Biochemist: The target is a bacterial arylsulfatase regulatory protein.

Target sequence: MALTAEQLRIAAEIDAATQKLARAGQDDVTIFAGMADHMADFKWLMDVSKQGDMDELGRRFAGFHHYARILETIAAGIQSGAMKAPR

Starting binder sequence: MKVKIEDLFDPKKLEEYLDKIDDEFIKKQLTFIATQIKKAKDKKAKKELEKLMKEIIEEAIDGGLEEESEKKILKKLKKAHKIIDELLKKNK

Backbone model:
């Protein structure tokens, strides 16, 4: 299934914003916080996109892929015990 | 459902609240906010983030993640991220 013009436009915006923050030398946590204005658009992409669409967007847009992986890293942080109960 | 702010500092209690939320994106965002609250030194910012977390969790559990509920949650998440961005700038 082909990507829509709206999916491409929004992914490109997220890509550009993420790359700008990364090129300024910001770490992933700071990038994630700095992307506040793009969070709802990313959620929309997740909601309207098939997995193949998200994979293709990640292949086309390195910064979009980078943002998506920061989100996954936060989930892994929970599983690795970042929010672990005290002993 | 009422969320107690002191529970946000207890990883077990926080996980219990998060387990009631059926949206992985929202759960990941709350986890991020919780982590930043733990690191924050600015007492005013911590209190505001705690209030936002409480409100997001309550809305996610009570509102059933319907369209209007989701809009409210995303707005509060955006506000929390902007506070965290300010905190990270201050600390650097």

Structural biologist: Every structure and change in binding here is computed, not measured.

Biochemist: Would swapping binder phenylalanine 32 to leucine and lysine 78 to tyrosine improve it? Phe32 touches target Val29, Phe32, Ala33 and Ile74; Lys78 meets target Ala36 and salt-bridges Asp37.

Structural biologist: Probably not; it looks far worse, with no reliable binding pose. Losing either the aromatic packing or the charge pair could be responsible. The starting binder remains our template, the best design so far.

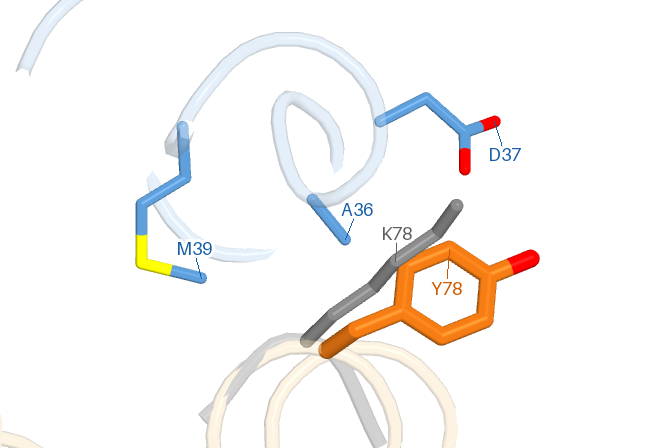
Lysine 78 to tyrosine, overlaid on the template's pose near target Ala36, Asp37 and Met39, with the old side chain gray, the new orange and target residues blue. Here and below, any dashes link polar atoms that lie close in one sampled model; only those that persist from model to model count as bonds in the text.

Biochemist: Binder Phe25 rests against target Met39, Phe42, Lys43, Met46 and Leu71. Does phenylalanine 25 to tryptophan favour or disfavour binding?

Structural biologist: Neither, by prediction, so the template stays. Tryptophan keeps target Met39, Lys43 and Met46 but misses Phe42 and Leu71, perhaps offsetting its larger surface.

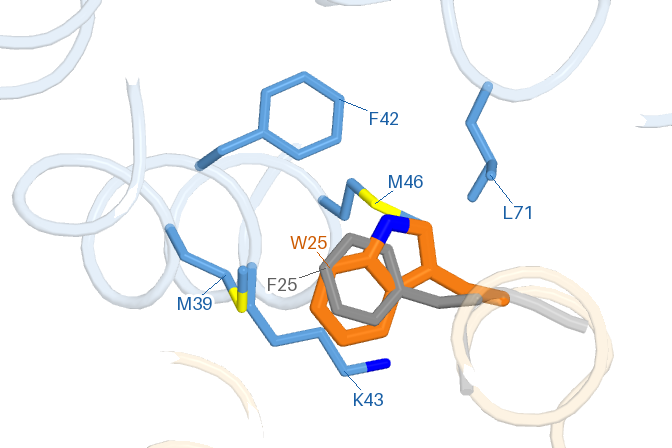
Phenylalanine 25 to tryptophan, among target Met39, Phe42, Lys43, Met46 and Leu71.

Biochemist: Would lysine 28 to asparagine with leucine 77 to phenylalanine compromise the hold? Binder Lys28 touches target Leu71 and Ala75 and pairs with Glu72; binder Leu77 touches target Met39.

Structural biologist: Yes, likely severely; no convincing complex emerges. Asparagine cannot form the salt bridge and phenylalanine may crowd the interface, but their effects are inseparable here.

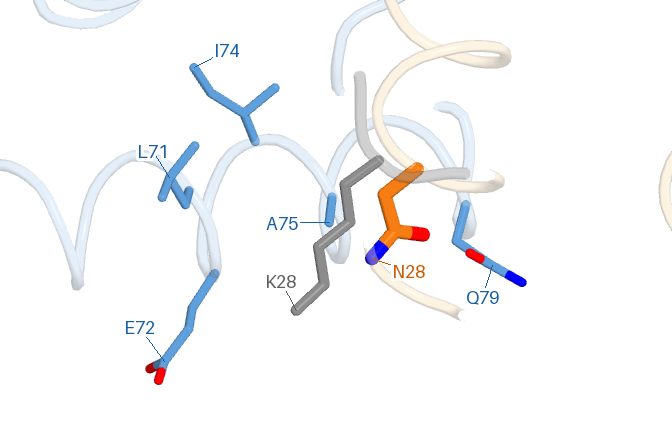
Lysine 28 to asparagine, near target Leu71, Glu72 and Ala75.

Biochemist: Is leucine 77 to tyrosine, alone at that contact with target Met39, bad news?

Structural biologist: Yes, predicted binding suffers badly, and the pose becomes uncertain. Both designs with a ring here fare poorly, suggesting limited room.

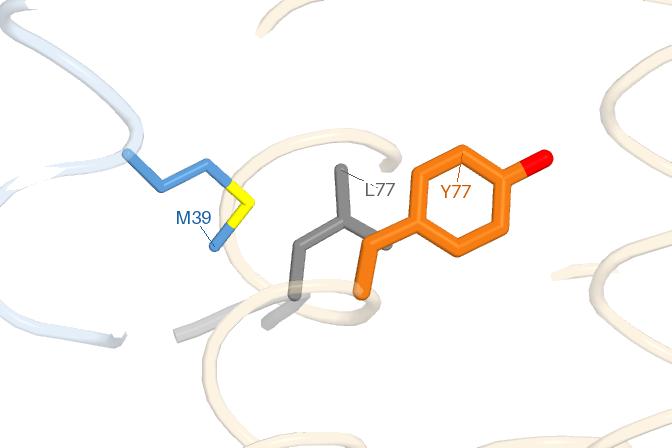
Leucine 77 to tyrosine, overlaid on the template's pose beside target Met39.

Biochemist: Binder Thr31 touches target Ile74 and Ile78. Does threonine 31 to leucine lose or gain affinity?

Structural biologist: Neither gain nor loss is predicted, so we keep threonine. Leucine trades target Ile74 for Gln79 and Met83 while retaining Ile78, apparently an even exchange.

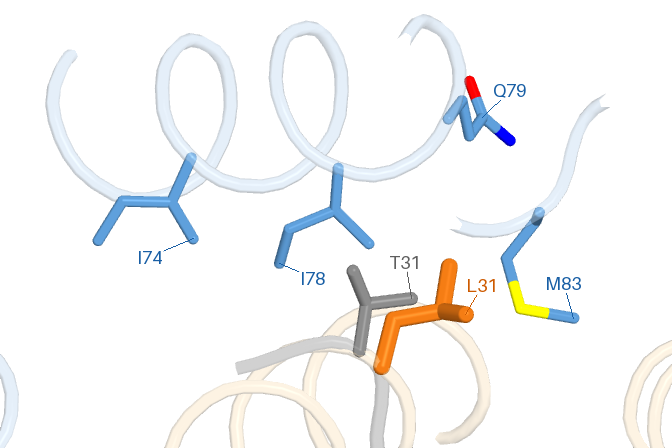
Threonine 31 to leucine, near target Ile74, Ile78, Gln79 and Met83.

Biochemist: Tell me whether aspartate 85 to isoleucine binds better or worse. Binder Asp85 lies against target Ala33.

Structural biologist: Neither; modelled binding looks about equal. Isoleucine keeps target Ala33 and adds Thr30, but that extra packing seems to matter little. Aspartate stays.

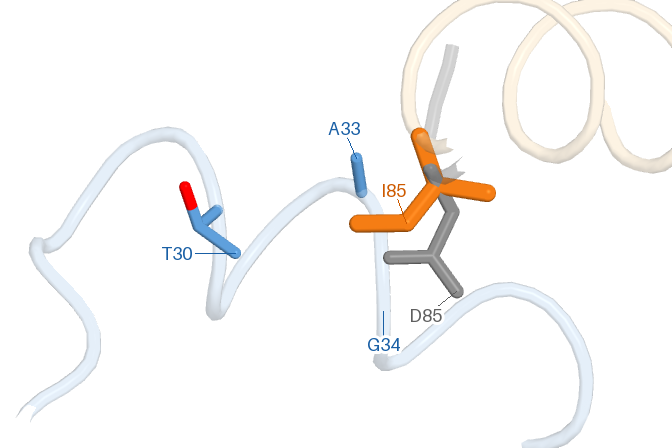
Aspartate 85 to isoleucine, beside target Thr30, Ala33 and Gly34.

Biochemist: Binder Leu88 sits on target Val29 and Thr30. Would leucine 88 to arginine make the binder better?

Structural biologist: Probably not; it looks unchanged, and leucine stays. Arginine keeps both contacts, hydrogen-bonds to target Thr30 and salt-bridges Asp27. Those bonds may only repay the cost of shedding water.

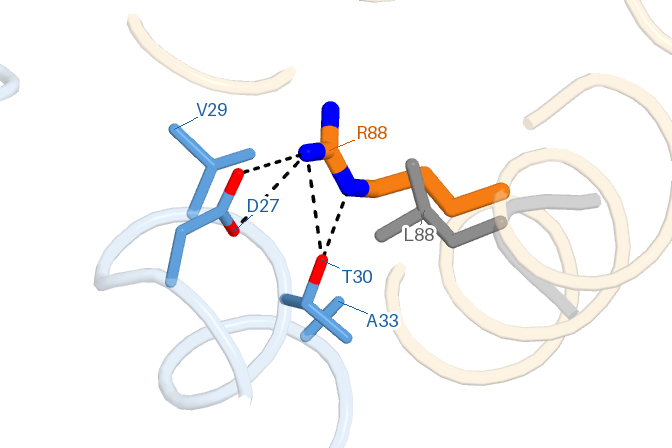
Leucine 88 to arginine, near target Asp27, Val29 and Thr30.

Biochemist: Do leucine 14 to lysine and lysine 78 to isoleucine together favour binding? Binder Leu14 has no stable target contact, while Lys78 has its salt bridge to target Asp37.

Structural biologist: They strongly disfavour predicted binding, leaving no dependable pose. The bridge cannot form, and a charge at 14 might disturb the binder's fold; either could contribute.

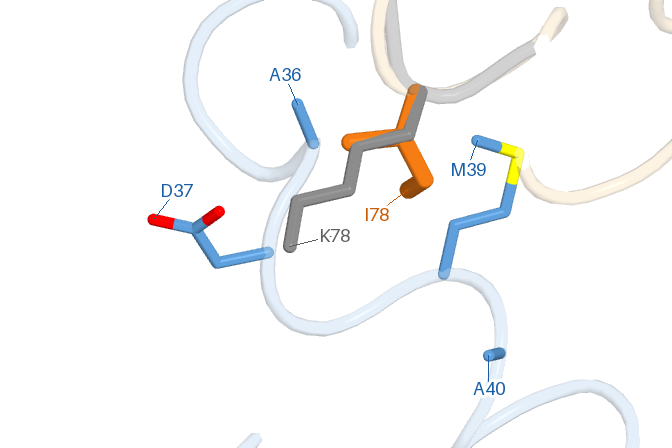
Lysine 78 to isoleucine, overlaid on the template's pose near target Ala36, Asp37 and Met39.

Biochemist: Would phenylalanine 25 to lysine, at the patch around target Met39, Phe42 and Met46, compromise the hold?

Structural biologist: Yes, likely by a lot; the binder finds no clear placement. This greasy patch accepts either aromatic ring, whereas lysine presumably buries a charge there, close to target Lys43.

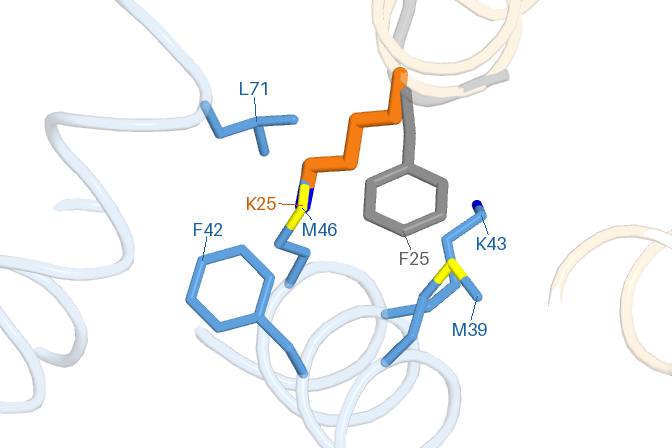
Phenylalanine 25 to lysine, overlaid on the template's pose among target Met39, Phe42, Lys43 and Met46.

Biochemist: Are phenylalanine 9 to lysine and histidine 81 to leucine bad news? Binder Phe9 makes no lasting target contact. His81 touches target Phe32, Ala36 and Met39 and hydrogen-bonds to Phe32's backbone.

Structural biologist: No, good news: predicted binding rises, and this becomes the template. Lys9 also makes no lasting contact. Leu81 keeps the packing without the hydrogen bond, while binder Ile26 and Glu70 gain packing on target Lys43, and binder Leu74 on target Met39. Leucine plausibly suits its nonpolar surroundings better, though neither swap is tested alone.

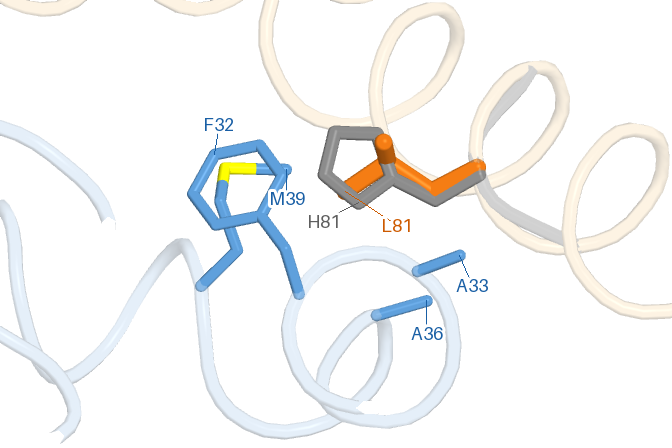
Histidine 81 to leucine, among target Phe32, Ala33, Ala36 and Met39.

Biochemist: Does phenylalanine 32 to tyrosine lose or gain affinity? The binder's ring contacts target Val29, Phe32, Ala33 and Ile74.

Structural biologist: It loses predicted affinity. Tyrosine hydrogen-bonds to the backbone of target Val29 but leaves Ala33. Binder Ile26 and Glu70 stop packing on target Lys43, and binder Thr31 leaves target Ile78. Accommodating the hydroxyl may shift the whole binder.

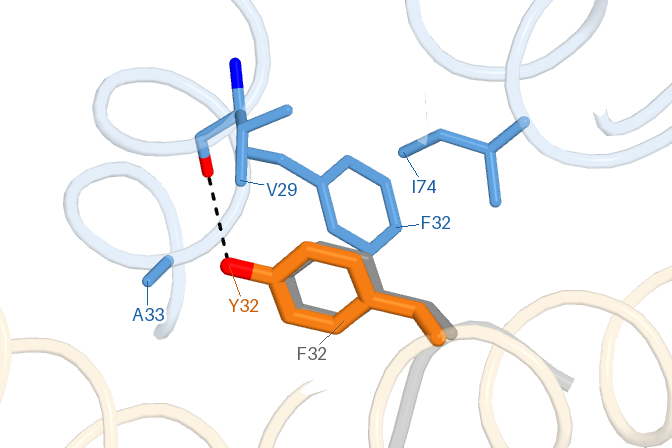
Phenylalanine 32 to tyrosine, among target Val29, Phe32, Ala33 and Ile74.

Biochemist: Is binding better or worse with leucine 74 to phenylalanine plus leucine 88 to tyrosine? Binder Leu74 touches target Met39, Ala40 and Lys43; Leu88 touches target Val29 and Thr30.

Structural biologist: Much worse, as modelled. Phe74 misses target Ala40, and Tyr88 misses target Thr30. Binder Ile26 and Glu70 lose their packing on target Lys43, and Leu81 leaves target Phe32. Either ring, or both, may prop the surfaces apart.

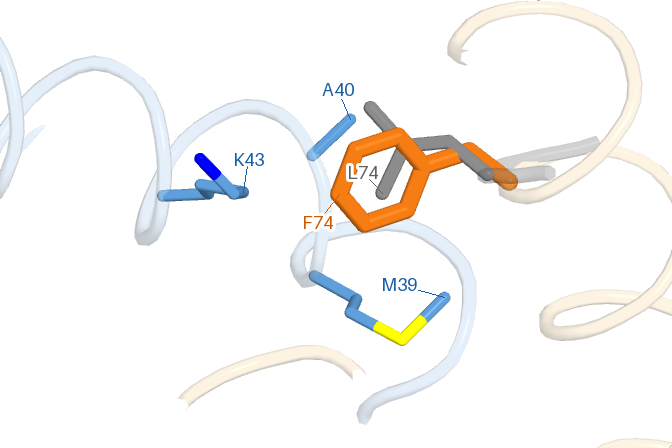
Leucine 74 to phenylalanine, beside target Met39, Ala40 and Lys43.

Biochemist: Would lysine 78 to isoleucine alone improve this template? The lysine still meets target Ala36 and Asp37.

Structural biologist: Probably not; it looks far worse. Isoleucine touches target Ala36 and Met39, but the Asp37 bridge disappears, as does packing by binder Glu70 on target Lys43 and binder Leu74 on target Met39. Every design lacking Lys78 does badly, suggesting that its charge pair matters.

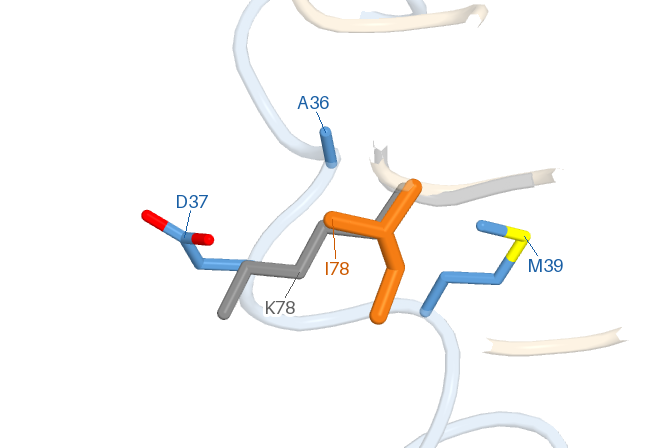
Lysine 78 to isoleucine, near target Ala36, Asp37 and Met39.

Biochemist: Binder Lys28 now pairs with target Glu72 and touches Ala75. Does lysine 28 to arginine favour or disfavour binding?

Structural biologist: It sharply disfavours binding in the prediction, with no trustworthy pose. The contacts don't explain this; since the charge is preserved, side-chain shape may matter too.

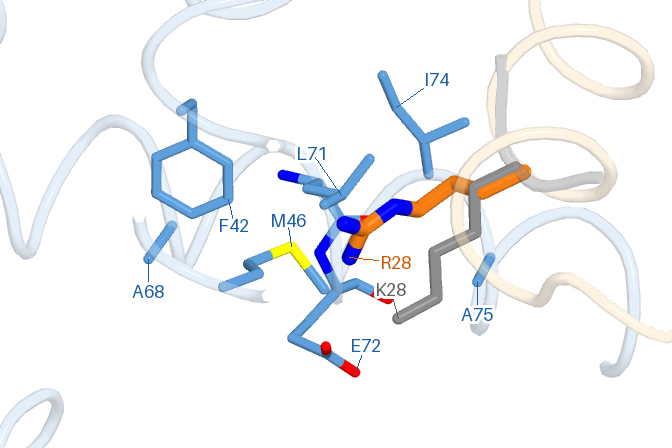
Lysine 28 to arginine, overlaid on the template's pose near target Leu71, Glu72 and Ala75.

Biochemist: Binder Gln29 touches target Phe32. Would glutamine 29 to valine compromise the hold?

Structural biologist: Unlikely; the hold would probably tighten, making this the template. Valine touches target Phe32 and Met39, although binder Leu74 leaves that methionine. A compact hydrocarbon likely suits these nonpolar neighbours better than an amide.

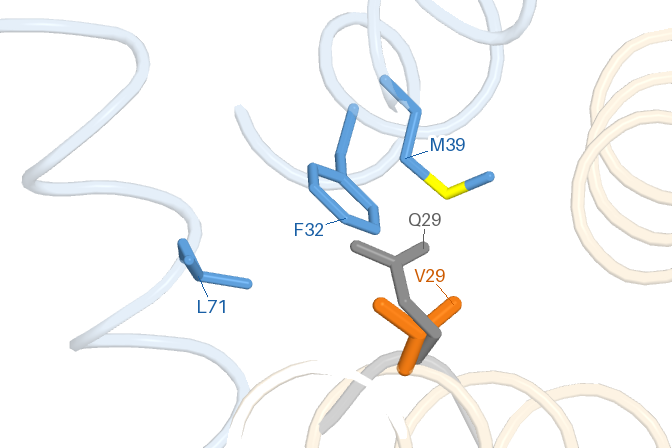
Glutamine 29 to valine, near target Phe32, Met39 and Leu71.

Biochemist: Is valine 29 to glutamine with threonine 35 to valine bad news? Binder Val29 has those Phe32 and Met39 contacts; Thr35 touches target Ile78.

Structural biologist: Yes, predicted binding suffers. Gln29 keeps only target Phe32, Val35 keeps target Ile78, and binder Leu74 regains target Met39. Given the previous design, restoring glutamine probably contributes; Val35's own effect is unclear.

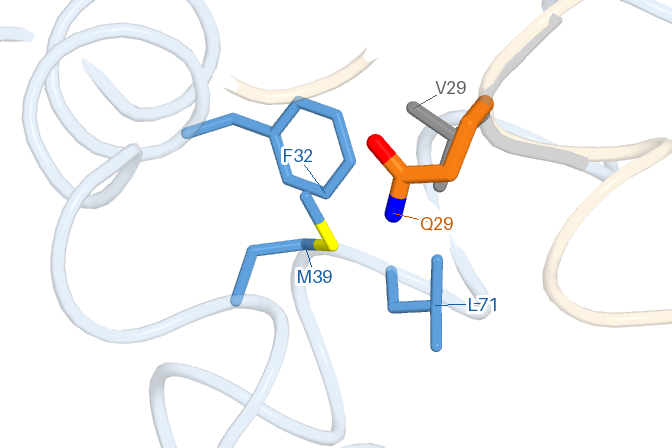
Valine 29 to glutamine, near target Phe32, Met39 and Leu71.

Biochemist: Does phenylalanine 25 to tryptophan lose or gain affinity on the current template? Phe25 still touches target Met39, Phe42, Lys43, Met46 and Leu71.

Structural biologist: It gains predicted affinity and becomes the template. Tryptophan keeps all but Leu71, which binder Phe32 picks up, while binder Leu74 gains target Ala40. This swap is neutral in the starting binder, where it misses target Phe42, so the intervening changes apparently help the larger ring settle.

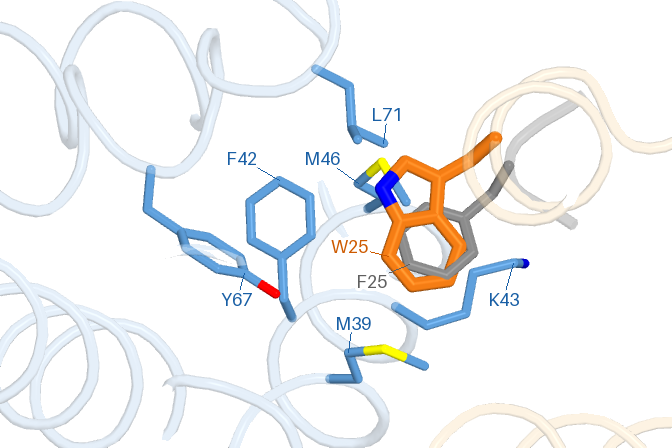
Phenylalanine 25 to tryptophan, among target Met39, Phe42, Lys43, Met46 and Leu71.

Biochemist: Binder Leu81 touches target Phe32, Ala36 and Met39. Does leucine 81 to phenylalanine leave binding better or worse?

Structural biologist: Far worse, by prediction. The ring adds target Ala33, and binder Thr31 and Thr35 gain target Ile78. But binder Trp25 loses target Phe42, binder Val29 loses target Phe32, and binder Phe32 loses target Leu71. The extra bulk seems to dislodge more valuable contacts.

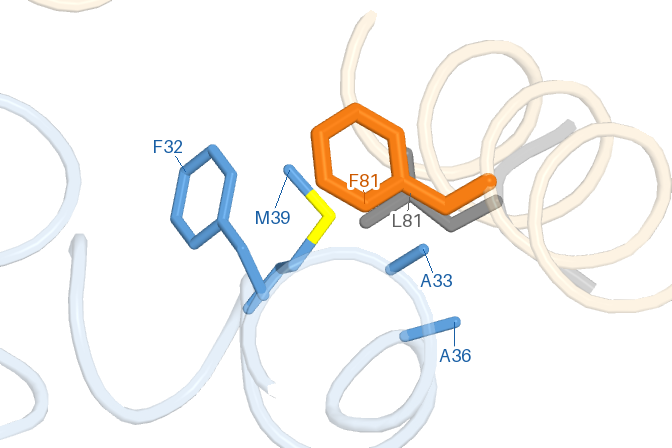
Leucine 81 to phenylalanine, among target Phe32, Ala33, Ala36 and Met39.

Biochemist: Which design is best overall?

Structural biologist: The one carrying phenylalanine 9 to lysine, phenylalanine 25 to tryptophan, glutamine 29 to valine and histidine 81 to leucine. It is predicted to bind far better than the start, with a confidently modelled interface.

Final binder sequence: MKVKIEDLKDPKKLEEYLDKIDDEWIKKVLTFIATQIKKAKDKKAKKELEKLMKEIIEEAIDGGLEEESEKKILKKLKKALKIIDELLKKNK

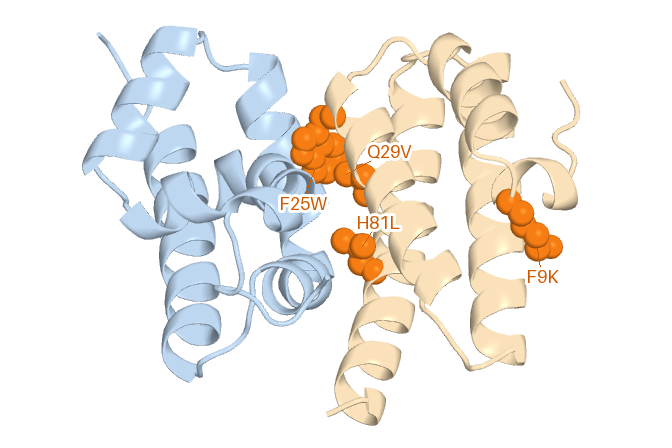
The final complex, with the target pale blue, the binder pale orange and side chains differing from the start as orange spheres.

Biochemist: What does this target want from a binder?

Structural biologist: The predictions favour a closely fitted nonpolar centre, supplied by two binder helices. Position 25 wants an aromatic against target Met39, Phe42 and Met46, preferably tryptophan once the other swaps are present. Position 32 prefers phenylalanine against target Val29, Phe32, Leu71 and Ile74. Valine at 29 and leucines at 74, 77 and 81 complete the packing along the target helix bearing Phe32 and Met39.

Around that centre, keep binder Lys78 paired with target Asp37 and binder Lys28 with target Glu72. Binder Lys82 also bridges to Asp37, and binder Asp23 and Glu70 to target Lys43, though these go untested. Binder positions 31, 85 and 88 each tolerate a swap without predicted gain.

The predictions argue against lysine at 25, tyrosine at 32 or 77, phenylalanine at 81, arginine at 28 and losing the charge at 78. An added hydrogen bond or contact is no guarantee of improvement, especially when neighbouring packing is lost.